A binder at this site on a bacterial dTTP/UTP pyrophosphatase has to cover helices and strands where nonpolar side chains lie among charged ones and exposed backbone. The problem is to bury the greasy groups without leaving polar ones stripped of water and unpaired. The design is a 65-residue minibinder. All structures and effects here come from computational prediction, and none has been confirmed by experiment.

Target sequence: MTQLILASTSSRRQEILKKANIPFVILPPDINEEAFDKSDPKSMVCELARNKALSVLNKVNDDDIVLGVDTIVYIDNVVLGKPADRADARNMMKMLSGRKHSVISGVCLIGKNGFIKNFHVETEVVFNKLDENEIEEYINTDEPYDKAGGYAIQGLASKFISGINGCYYNVMGLPLSEIYSVIKNII

Starting binder: QFYIYPGKGEAPELQEDLLKYVDDPEKIAENIIENLQELIDNGEATDEEIQFKADLTAALERARQ

A model of the two together, with the target as the first chain:
């Protein structure tokens, strides 16, 4: 019947779907992530999510729905990717400290029969003010270096976050409730 | 339970299915464009969906030349 095809290698996105008891199959996306216009972060993440889904669309069955997702951390008109090194992670923590920022995911759900939804989901995240020792201790762990914005809300950085406005799972990298609202009528 | 983990579906079975569906990428593009137009007509299309329709239409026209 209809299968959900996850066009992602992110272990976190897989874990979210598994915990929600949503069956899926993985096909790794094959895209060349070139520089995009980062002054329009919502358009950028939607385009990246769409390109990931399109990259595997020829490999799926007619009834299948492909899910592509891209997630960024956005503050001060800057997209924060994965820290390149410890100094970069420090700068990201300093930028986020004591402030609100956005986590924005693009989502594309697409099928060979022409089904298409392409949208973004935004969650506001509030960081406590962090002192130097907290930052240094954190960036010396392994957690920051494979995470957008240098942090994971579900991990060691959980103690730094005083609140969110929006979907928690979006901050983890998969806006689950919005995705489910679309696929529950199809799967 | 009933969910399927990633990976190793039977590769030969997937190859047969993929060959069945690979032969008509132009029809896939046409179906997507049609559904994007329907979203636009219903007032439900996002800005990104509108742009995607334009890009895909242009790509299809180039492929037909």

At the start, the binder's second helix lies against target Ile110, Gly114 and Ile116, and its third reaches target Cys46, Arg50 and Asn118. Each round alters the incumbent, the best design so far, and is compared with it.

The first round changes Val22 to Leu, in a binder loop where the valine only grazes target Asn58. Predicted binding is improved, and this design becomes the incumbent. The leucine rests against target Leu57, so its extra reach probably supplies a nonpolar contact that valine misses.

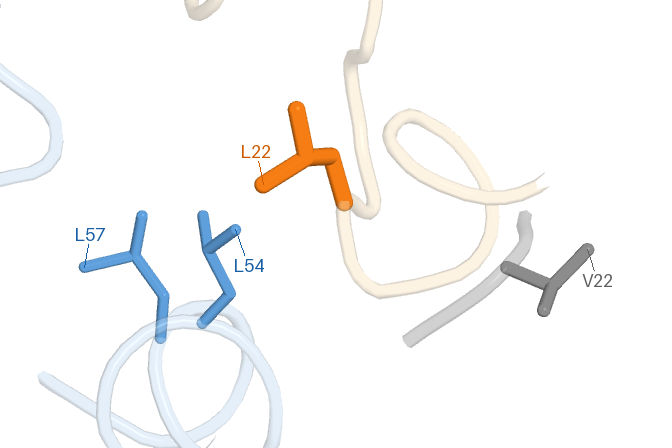
Val22 to Leu near target Leu54 and Leu57, with the old side chain gray, the new one orange and target residues blue, as in all close-ups. In every panel, a dashed line is a polar contact in that particular model; the discussion ignores those that don't recur across predictions.

Next comes Ile4 to Glu, in the binder's N-terminal loop, where the isoleucine brushes target Ala35 and Val79. The substitution is predicted to be tolerated, and the incumbent stays. The pose shifts and the glutamate finds no lasting partner, which suggests that the old contacts contribute little.

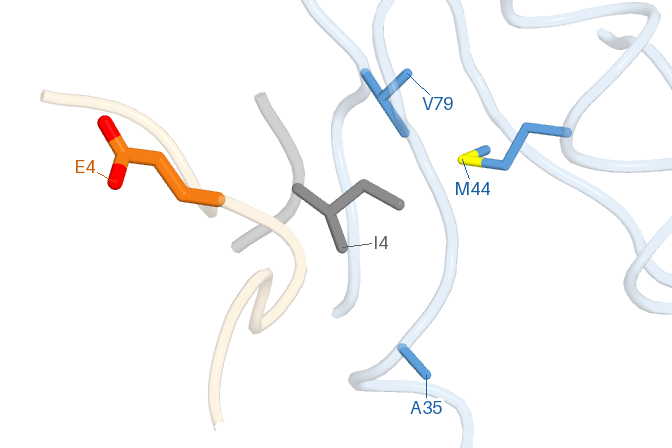
Ile4 to Glu, with target Ala35, Met44 and Val79.

Leu22 to Glu puts a charge on the loop residue that lies against target Leu57. Predicted binding is reduced, so leucine is kept. The glutamate holds no steady contact and the binder adopts a different pose. A carboxylate is costly to remove from water, and a leucine neighbor likely offers nothing in return.

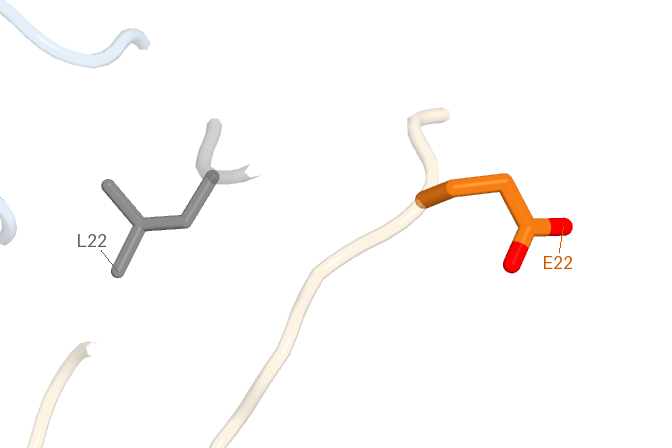
Leu22 to Glu, with no target residue close enough to draw.

In the binder's second helix, Leu39 to Phe enlarges a side chain that only skims target Ile116 and Lys117. This is predicted to be damaging and is dropped. The ring does settle against both residues, so the contacts do not explain the loss; more contact need not mean a better fit.

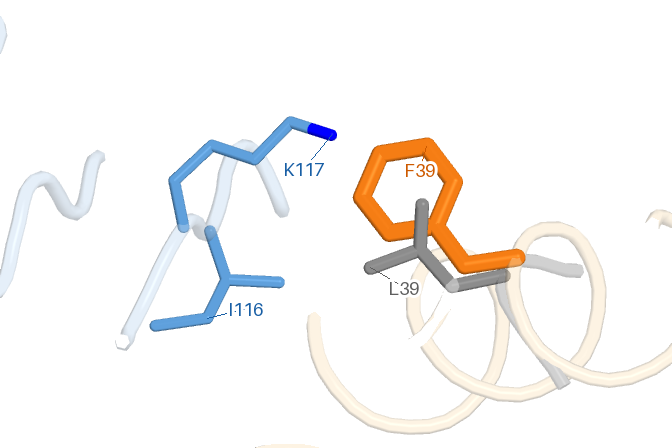
Leu39 to Phe beside target Ile116 and Lys117.

Asp23 to Glu lengthens a binder loop residue that leans on target Asn58 and forms a salt bridge with target Lys112. Predicted binding is reduced, and aspartate remains. Glutamate keeps the Asn58 contact but loses the bridge, perhaps because one more methylene puts the same charge in the wrong place.

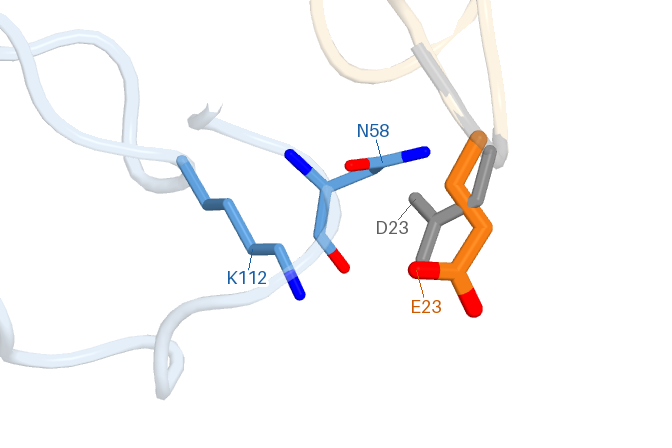
Asp23 to Glu, with target Asn58 and Lys112.

Round six tries Phe52 to Leu in the binder's third helix, where the ring lies against target Arg50, Leu54 and Ile116. The substitution is predicted to be damaging and is not retained. The variant cannot be placed with confidence, so its contacts are unknown. Plausibly, leucine is too small to span the target helix and strand as the ring does.

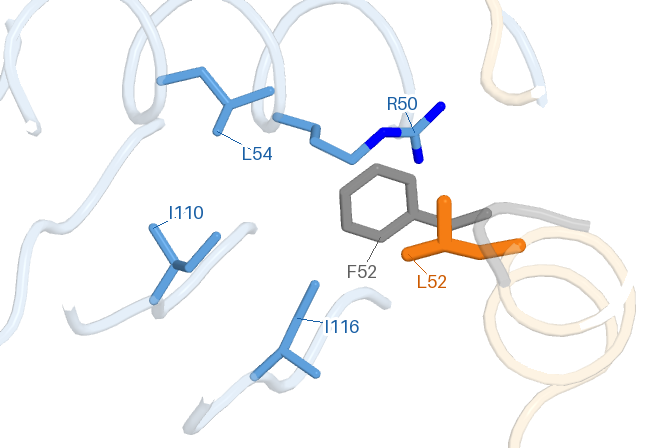
Phe52 to Leu among target Arg50, Leu54, Ile110 and Ile116.

Leu39 to Val shortens the second-helix residue at the edge of target Ile116 and Lys117. Predicted binding is reduced, and the incumbent stands. Valine has no stable contact and the pose shifts, although binder Tyr21 and Asp23 gain backbone hydrogen bonds to target Asn58. With both a larger and a smaller replacement faring worse, leucine may best suit the space, or the helix itself.

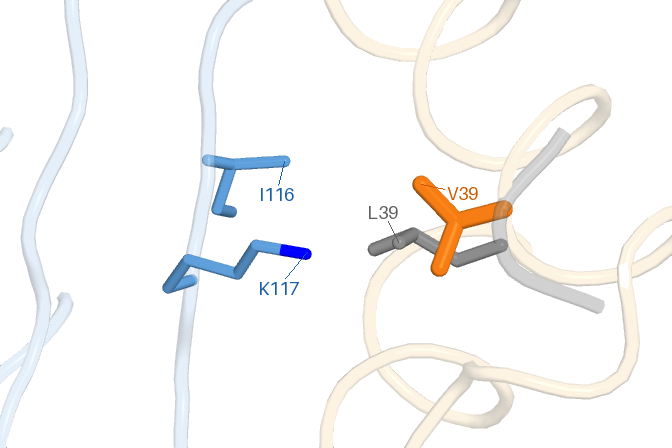
Leu39 to Val near target Ile116 and Lys117.

Tyr21 to Gln replaces a ring in the binder's first helix that sits on target Leu54 and Ser55. The change is predicted to be advantageous and is carried forward. Glutamine itself only grazes target Asn58, but the pose shifts. Binder Gln15 now hydrogen bonds to target Arg50 and contacts Leu54, and binder Leu18 meets target Asn51. Binder Asp23 and Asn31 lose their packing on target Asn58 and Asn113, respectively. Removing the ring may let the first helix seat better.

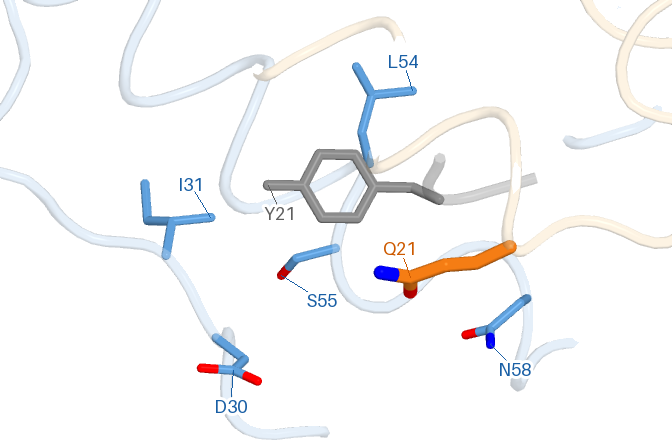
Tyr21 to Gln, with target residues including Leu54, Ser55 and Asn58.

Glu49 to Tyr alters a third-helix residue that contacts target Asn118 and hydrogen bonds to its backbone. Predicted binding is sharply reduced, and glutamate stays. Tyrosine keeps that bond and adds contact with target Lys117, while binder Glu44 gains a salt bridge to that lysine and binder Asn31 regains target Asn113. However, binder Thr46 loses its hydrogen bond to the Asn118 backbone and its packing on target Phe119. The bulky ring may pry this loop off the strand.

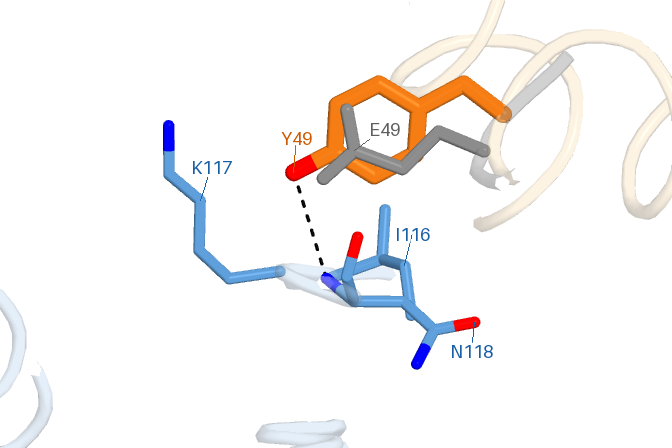
Glu49 to Tyr beside target Ile116, Lys117 and Asn118.

Leu18 to Asp changes a first-helix residue nestled against target Asn51, Leu54 and Ser55. This is predicted to be severely damaging and is discarded. Aspartate makes no persistent contact and the binder takes another pose, probably because a short, charged side chain cannot replace leucine's nonpolar cover of the target helix.

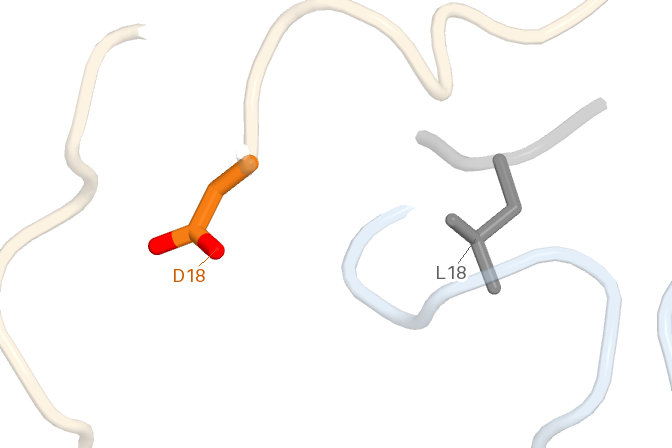
Leu18 to Asp, with no target residue near enough to show.

At the binder's N-terminus, Gln1 to Leu swaps a residue whose backbone hydrogen bonds to that of target Lys82. Predicted binding is essentially unchanged, so the incumbent holds. Leucine makes only glancing contact with target Glu33 and Lys82, suggesting that little depends on the original bond.

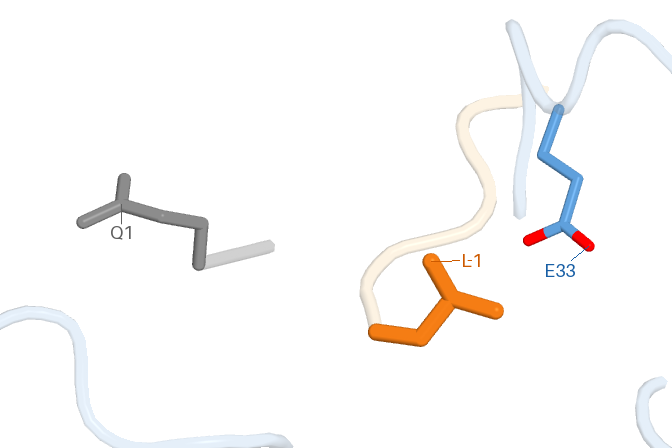
Gln1 to Leu near target Glu33.

Round twelve pairs Leu22 to Ile with Ile28 to Lys. The loop leucine contacts target Leu57 and Asn58, and the second-helix isoleucine lies along target Lys112. Together they are predicted to be highly damaging, and neither is kept. No reliable pose emerges. Branching near the backbone could spoil the fit at 22, and a lysine at 28 could repel Lys112, but the two effects cannot be separated.

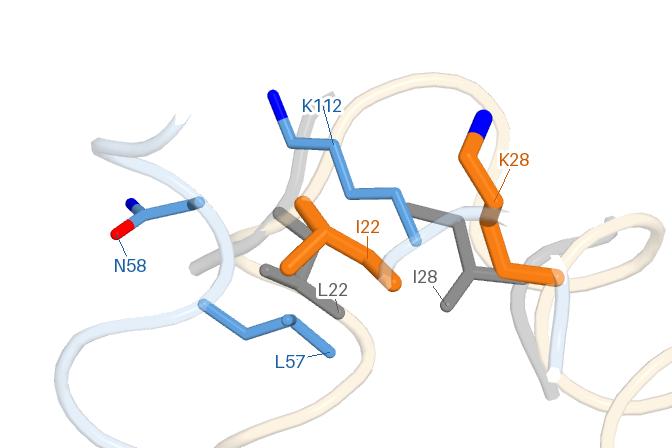
Leu22 to Ile and Ile28 to Lys, with target Leu57, Asn58 and Lys112.

Tyr3 to Arg concerns a residue in the N-terminal loop with no steady target contact. The substitution is predicted to be tolerated, without displacing the incumbent. Arginine forms a backbone hydrogen bond with target Lys38 and a salt bridge with target Asp88, and binder Tyr5 picks up target Glu34. Ordering a flexible loop and shedding water may cost about as much as these contacts return.

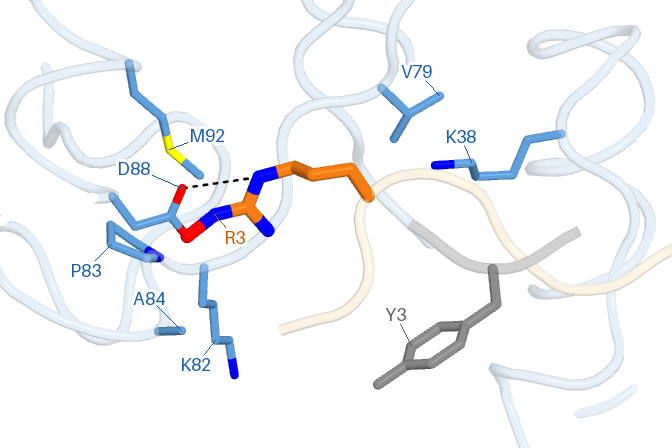
Tyr3 to Arg, with target residues including Lys38 and Asp88.

Asn31 to Arg and Ile32 to Leu come together in the second helix. The asparagine lightly touches target Lys112, Asn113 and Gly114, while the isoleucine covers target Ile110, Gly114 and Ile116. Predicted binding is improved, and both pass into the incumbent. Arginine hydrogen bonds to the Lys112 backbone and lies against Asn113; leucine keeps the isoleucine's partners. The new bond could help, as could leucine's shape or greater preference for helices, but neither substitution is tested alone.

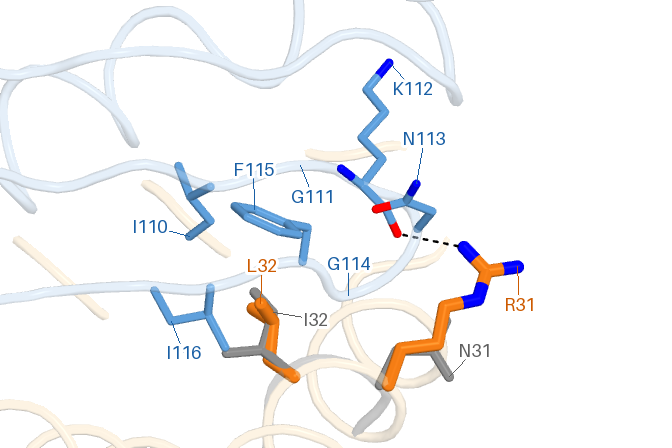
Asn31 to Arg and Ile32 to Leu along target Ile110 through Ile116.

Glu48 to Ser shortens a third-helix residue that rests on target Cys46. Predicted binding is about the same, and glutamate is retained. Serine preserves that contact and adds hydrogen bonds to target Arg50 and Asn118, which may simply replace bonds to water.

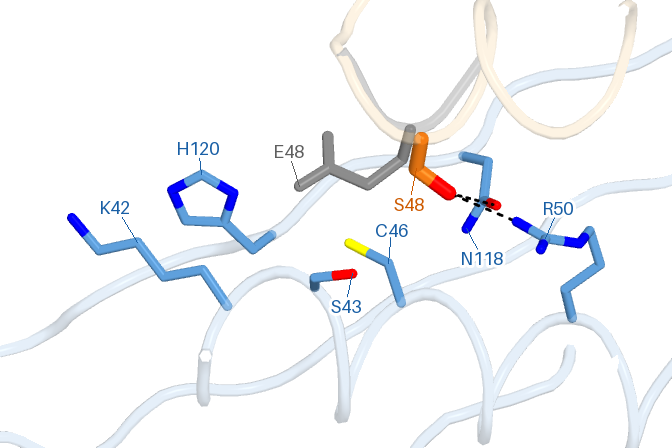
Glu48 to Ser, with target residues including Cys46, Arg50 and Asn118.

The best design overall carries Tyr21 to Gln, Val22 to Leu, Asn31 to Arg and Ile32 to Leu. Its predicted binding is greatly improved over the start, and its interface is modelled with confidence.

Final binder: QFYIYPGKGEAPELQEDLLKQLDDPEKIAERLIENLQELIDNGEATDEEIQFKADLTAALERARQ

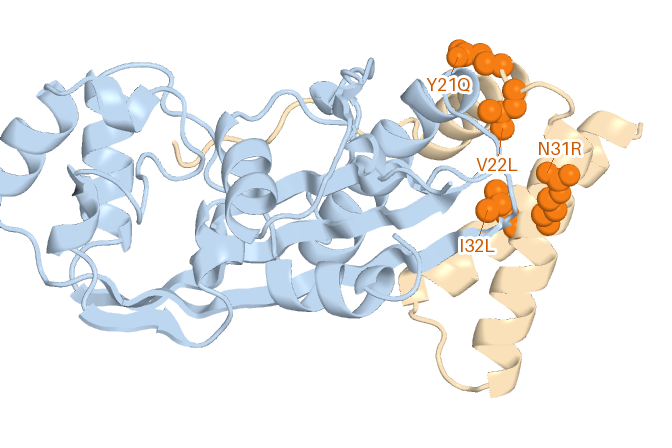
The final complex, with the target pale blue, the binder pale orange and side chains that differ from the start as orange spheres.

For this target, the predictions favor a well-fitted nonpolar center. Binder Leu18 and Leu22 cover the target helix from Asn51 to Asn58, Leu32 and Leu36 lie on the strand surface around target Ile116, and the aromatic Phe52 links target Arg50 to Ile110 and Ile116. Leucine is also preferred at binder position 39, and glutamine over tyrosine at 21.

Around that center, the predictions favor polar groups that meet the target backbone: binder Arg31 at target Lys112, Asn35 at Gly114, and Thr46 and Glu49 at Asn118. Binder Gln15 pairs with target Arg50, Glu49 also bridges to target Lys117, and aspartate suits position 23 better than glutamate. Of these, positions 15, 35 and 46, like 36, are supported by modelled contacts alone.

They disfavor acids at binder positions 18 and 22, leucine at 52, phenylalanine or valine at 39, tyrosine at 49, and Ile22 combined with Lys28. Positions 1, 3, 4 and 48 tolerate the substitutions tried, and extra polar contacts at 3 and 48 bring no clear predicted gain.